# A minibinder for an HTH arsR-type domain, mutation by mutation

Our target is an HTH arsR-type domain-containing protein from Paracoccaceae.

Here is the target sequence: MNAPGPDLDLVFAALADPTRRAILTALLEGERNVGELAAPHAMSLAAISKHLQILARAGLIAQLREGRTTAISAMISLPSLPGSIP

And here is the starting binder: SYEERQKQAEEYVEEIKENPEEFDVDEEADVDFYLAIAVDVISEAANDDNKEIAYELFDEVVEVFEELAEDLDVEDLVEKYKKEFAEIIEQ

This is the structural model for those sequences.
Amino acid sequence: MNAPGPDLDLVFAALADPTRRAILTALLEGERNVGELAAPHAMSLAAISKHLQILARAGLIAQLREGRTTAISAMISLPSLPGSIP
Amino acid sequence: SYEERQKQAEEYVEEIKENPEEFDVDEEADVDFYLAIAVDVISEAANDDNKEIAYELFDEVVEVFEELAEDLDVEDLVEKYKKEFAEIIEQ
């Protein structure tokens, strides 16, 4: 418990955005690259990358280098997704 | 198509260059996060006919993040990503 990060304020701020919740939900179903995450939201790649950074700082996602590409995966598993908190 | 991916890469780089303050950089991990994405976005747009443009685009992103990370020690990290980018472009 000595690590105050993930800061609960960061987690709640990250999850207060419906786009970031949708991104996290997609990542719980399997890893994705940034292009795959941007396409369903009709967002620029720069905009999606900023959402991903917010999620990463909250400790909710991580990047993995897989050979020549970066895969993004959720750091939490079902059913631990905060959506079970009313 | 390569034309579509090149347009996306150019827009990605332009948004970073025009709005550097929107990209928070407080620690090395932030630079690591953003450079990994930049390698993917720009290299997926690259082919034999536009390699020089791809290198230019990547150099521009590196310049922005080096400036944002002025108070951080990111030289080894930047060199790592420059090598990875070149390996992808040259196969």

Every structure and binding outcome we discuss is computed, and nothing has been measured.

## Asp26Asn

We begin with Asp26Asn, which is predicted to be tolerated. In a binder loop, Asp26 forms a salt bridge with the target's Arg57, whereas neutral asparagine only grazes it. The backbone of binder Asp24 picks up a hydrogen bond to that arginine, which may compensate. The starting design remains our parent sequence, the one we mutate and compare against.

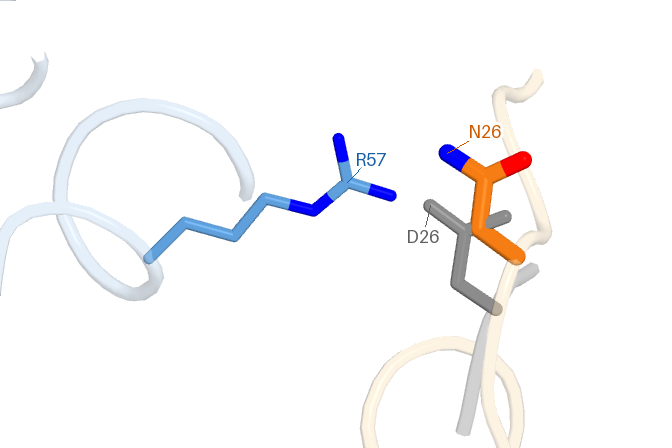
Asp26Asn beside Arg57, with the old side chain in gray, the new one in orange and the target in blue. Each close-up shows one of several predicted models, with close polar atoms joined by dashes; the text goes by what most predictions agree on, which may be fewer bonds.

## Glu75Asp

Glu75Asp leaves predicted binding about where it was. This position in the binder's fourth helix makes no lasting contact with the target in either form, so shortening the acid probably matters little. We keep Glu75.

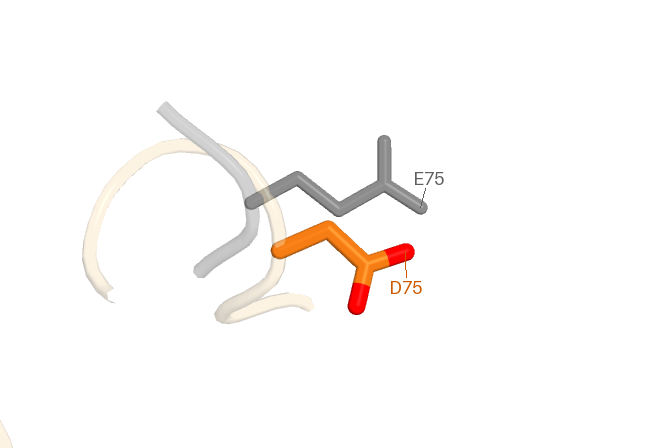
Glu75Asp, with no target residue near enough to draw.

## Phe33Tyr

The Phe33Tyr variant is predicted to bind worse. From the binder's second helix, Phe33 rests against the target's Leu52, Gln53, Ala56 and Gln63. Tyrosine keeps that packing, but the backbone hydrogen bond to Gln63 disappears. Perhaps the added hydroxyl is awkward in this partly nonpolar site and shifts the helix. Phenylalanine stays.

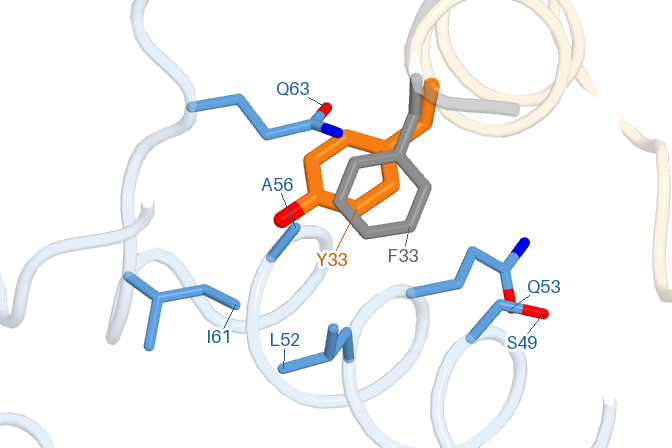
Phe33Tyr among the target's Ser49, Leu52, Gln53, Ala56, Ile61 and Gln63.

## Glu44Thr

With Glu44Thr, the modelled interface is about as good as before. Glu44, in the second helix, just brushes the target's Asn33, and threonine has no consistent partner. Binder Asp40 loses its salt bridge to Arg65 and a hydrogen bond to Thr70, while the backbone of binder Ile88 gains one to Arg68. These changes seem to balance, and we retain Glu44.

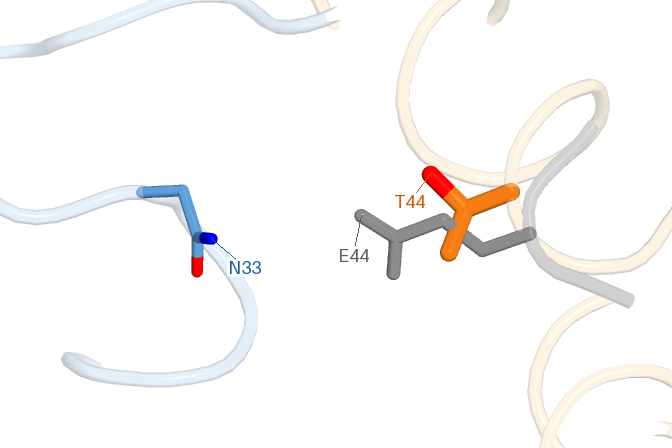
Glu44Thr near the target's Asn33.

## Ile88Met

Ile88Met is predicted to be neutral. Isoleucine in the fourth helix lies against the target's Arg68, and methionine does likewise. Either nonpolar side chain can presumably cover the arginine's hydrocarbon stem, so the parent sequence stands.

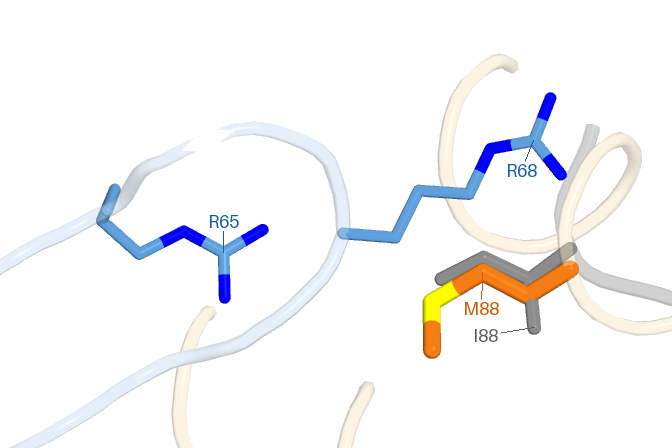
Ile88Met with the target's Arg65 and Arg68.

## Gln91Thr

Predicted binding hardly moves with Gln91Thr. Glutamine at the binder's C-terminus scarcely reaches the target's Arg68, while threonine hydrogen-bonds to it. A bond at a chain end, probably mobile and competing with water, may be worth little. We leave this mutation behind.

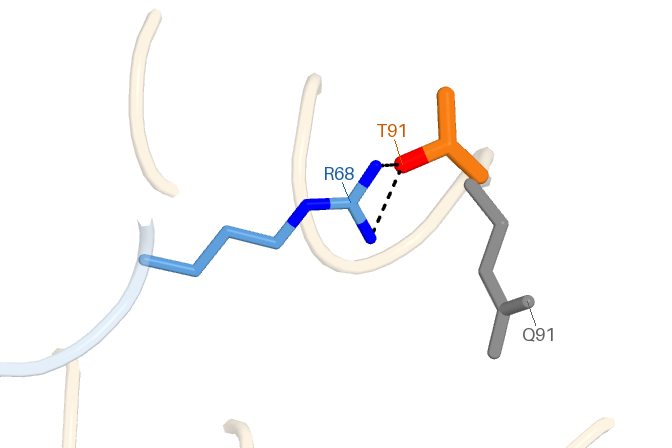
Gln91Thr next to the target's Arg68.

## Val25Asp

Val25Asp is predicted to diminish binding. Val25, in a binder loop, only skims the target's Arg57, and aspartate makes a salt bridge there. But look at its neighbours: Asp26 loses its own bridge to Arg57, and Asp24 loses its backbone hydrogen bond to Gln53. A run of adjacent acids may rearrange the loop, displacing contacts it already had. We stay with valine.

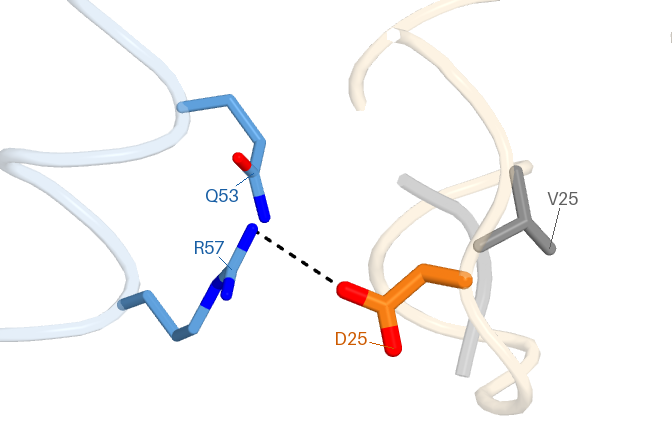
Val25Asp with the target's Gln53 and Arg57.

## Tyr12Phe

The Tyr12Phe variant is predicted to bind better. Both rings pack from the binder's first helix onto the target's Leu45 and Ala46, so the contacts alone don't explain the difference. Plausibly, this nonpolar patch prefers a ring with no hydroxyl to bury. This variant becomes the parent sequence.

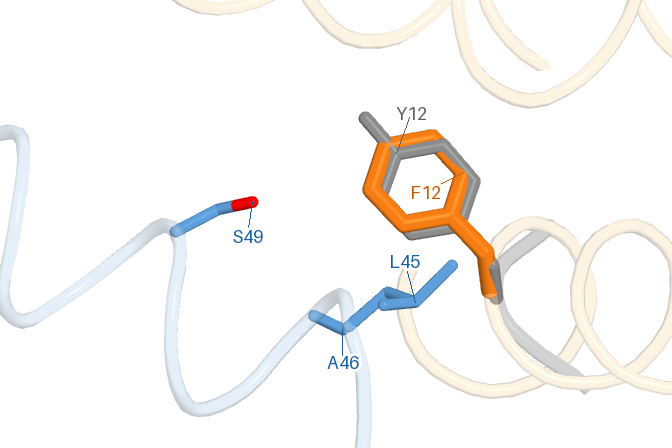
Tyr12Phe against the target's Leu45, Ala46 and Ser49.

## Asp26Asn again

On the new parent sequence, Asp26Asn again makes no real difference to predicted binding. The loop's salt bridge from this position to the target's Arg57 fades to a glancing contact, while binder Asp24 packs against the arginine and hydrogen-bonds to it through the backbone. The loop seems to have another way of holding Arg57. Asp26 remains.

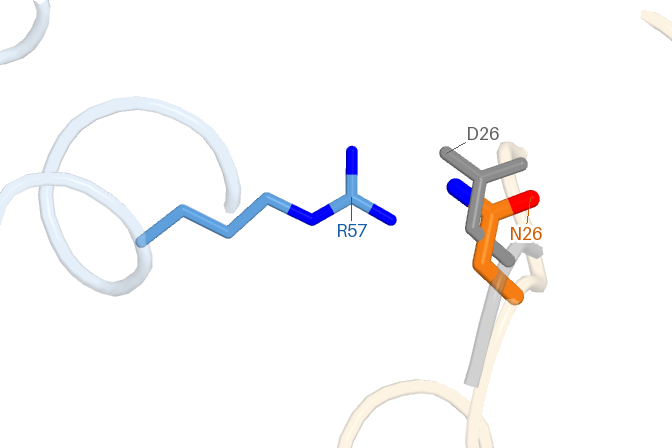
Asp26Asn alongside the target's Arg57.

## Asp40Glu

Asp40Glu is predicted to be tolerated. In the second helix, Asp40 forms a salt bridge with the target's Arg65, packs against Thr70, and hydrogen-bonds to both that threonine's side chain and its backbone. The longer glutamate keeps only the backbone bond among these polar contacts, and lies against Thr69 and Thr70. The bridge thus looks dispensable, but with no gain we keep aspartate.

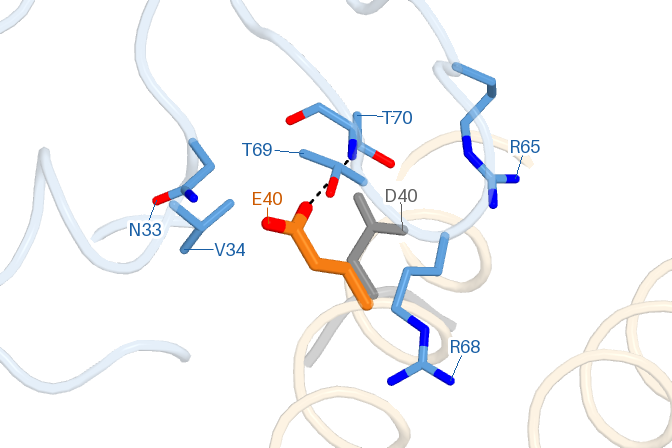
Asp40Glu amid the target's Asn33, Val34, Arg65, Arg68, Thr69 and Thr70.

## Asp40Arg

With Asp40Arg, the modelled interface deteriorates. Arginine still leans on the target's Thr70, but the aspartate's hydrogen bonds and salt bridge are gone. Binder Tyr81 now packs against Arg65 and hydrogen-bonds to it, while binder Lys80 brings a like charge close to it. A long, positive side chain probably sits poorly near the target's arginines, and the parent sequence is unchanged.

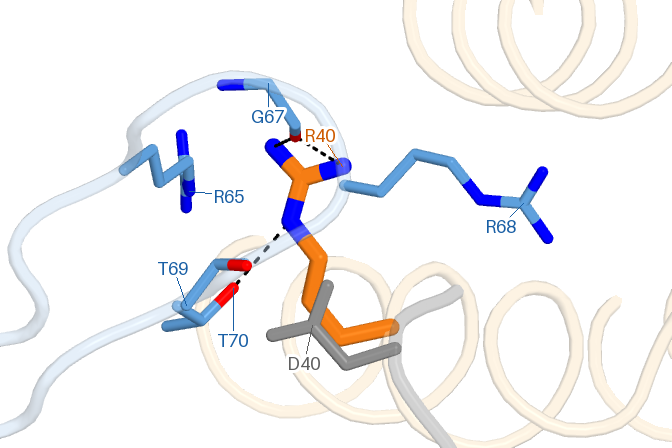
Asp40Arg facing the target's Arg65, Gly67, Arg68, Thr69 and Thr70.

## Val39Trp

Val39Trp is predicted to boost binding. Valine, also in the second helix, has no stable contact with the target. Tryptophan reaches across to pack against Arg65 and Arg68, and hydrogen-bonds to the backbone of Gly67. An indole suits such a site, offering a broad face to arginines and an NH to a carbonyl.

Around it, binder Ala36 now packs against Arg65, and the backbones of binder Ala36 and Ser43 bond to Thr70 and Arg68, respectively. These gains apparently outweigh Asp40's loss of its Arg65 bridge and a Thr70 hydrogen bond. We carry Trp39 forward with Phe12.

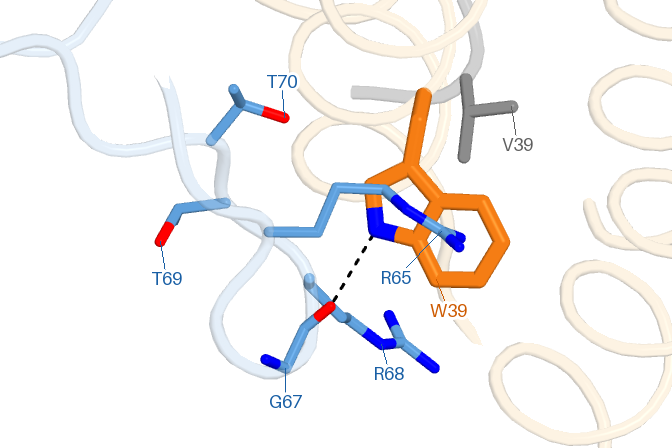
Val39Trp beside the target's Arg65, Gly67, Arg68, Thr69 and Thr70.

## Ala46Asp

Ala46Asp is predicted to be damaging. The binder's Ala46, in a loop after the second helix, hydrogen-bonds through its backbone to the target's Arg68. Aspartate replaces that with a salt bridge. Meanwhile, binder Ser43 loses its backbone bond to Arg68, and binder Ile37 comes away from Ser49. The charge pair may pull the arginine out of a better arrangement, so we keep alanine.

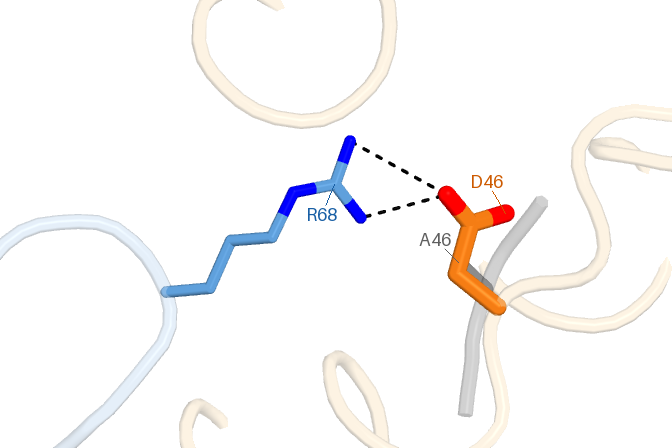
Ala46Asp with the target's Arg68.

## Asp40Gly

The modelled interface improves with Asp40Gly. In this parent sequence, Asp40 packs against the target's Thr69 and Thr70 and hydrogen-bonds to the Thr70 backbone. Glycine bonds to Thr70 through its own backbone. Binder Glu44 gains a backbone-to-backbone hydrogen bond with Arg68 and a hydrogen bond to Thr69, and the backbone of binder Ile89 also bonds to Arg68.

There are costs: Trp39 and the Ser43 backbone let go of Arg68, and Ile37 leaves Ser49. Glycine usually destabilizes a helix, too, but removing the side chain may let the two chains settle closer together. Gly40 joins the parent sequence.

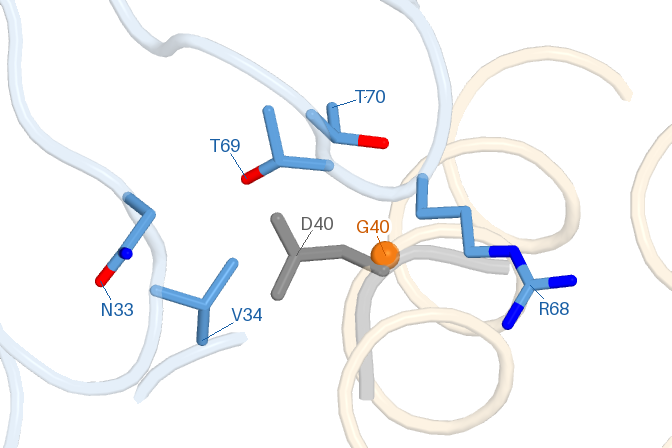
Asp40Gly with the target's Asn33, Val34, Arg68, Thr69 and Thr70.

## Tyr81Gln

The Tyr81Gln variant is predicted to bind worse. Tyr81, in the fourth helix, packs against the target's Arg65, and glutamine offers a hydrogen bond instead. The salt bridge to Arg65 passes from binder Glu84 to binder Asp32, Lys80 no longer crowds that arginine with positive charge, and Ala36 gains packing against Gln63. Some of that sounds helpful, which suggests that the lost aromatic surface matters more. Tyrosine stays.

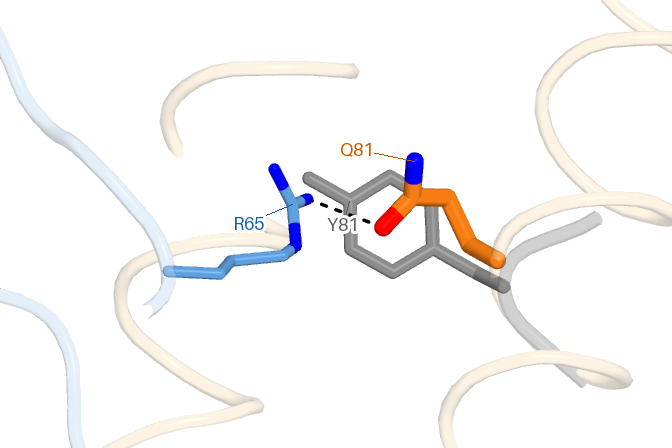
Tyr81Gln next to the target's Arg65.

## Gly40Arg

Gly40Arg is predicted to diminish binding sharply. In place of glycine's backbone bond, arginine packs against the target's Thr69 and Thr70 and makes its own hydrogen bond to Thr70. However, binder Trp39 loses both Arg65 and Gly67, and the Ala36 backbone releases Thr70. Regaining the binder's Phe33 backbone bond to Gln63 and Ile37 packing on Ser49 does not make up for this. The bulky, positive side chain likely pries the helix away from this part of the target, and we keep glycine.

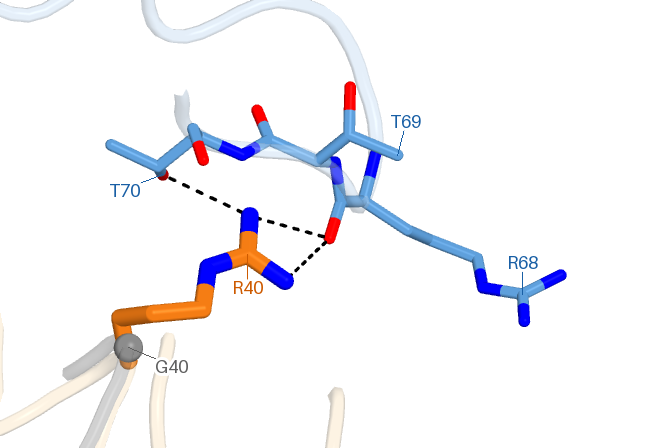
Gly40Arg against the target's Arg68, Thr69 and Thr70.

## The resulting design

Our best design is Tyr12Phe + Val39Trp + Asp40Gly. It is predicted to bind far better than the starting binder, and its interface is modelled with confidence.

Here is its sequence: SYEERQKQAEEFVEEIKENPEEFDVDEEADVDFYLAIAWGVISEAANDDNKEIAYELFDEVVEVFEELAEDLDVEDLVEKYKKEFAEIIEQ

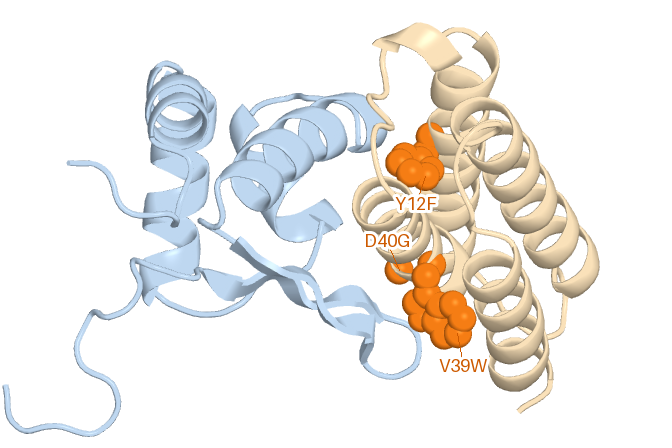
The whole final complex, with the target in pale blue, the binder in pale orange and the side chains that differ from the start as orange spheres.

## What this target wants

Along the target's helical surface, the predictions favor plain aromatic rings: binder Phe12 on Leu45 and Ala46, and binder Phe33 by Leu52 and Ala56. Tyrosine fares worse at both. Binder Phe23, Tyr34, Ile37 and Val41 add packing, though we never varied them. Binder acids Glu22, Asp26 and Asp30 meet the target's Lys50 and Arg57, although asparagine is tolerated at position 26.

Around the target's strands and loop from Arg65 to Thr70, the predictions favor aromatic cover and backbone hydrogen bonds. Binder Trp39 and Tyr81 lie against Arg65, with Glu84 supplying a counter-charge. Glycine does best at binder position 40, though we saw it only with Trp39 present, and the backbones of binder residues 44, 46, 88 and 89 hold Arg68.

So what should we avoid? The predictions argue against arginine at binder position 40, against trading the Tyr81 ring for glutamine, and against aspartate at binder positions 25 and 46. Each of those aspartates gains a salt bridge while the modelled interface deteriorates, so we should judge a new contact together with whatever it displaces.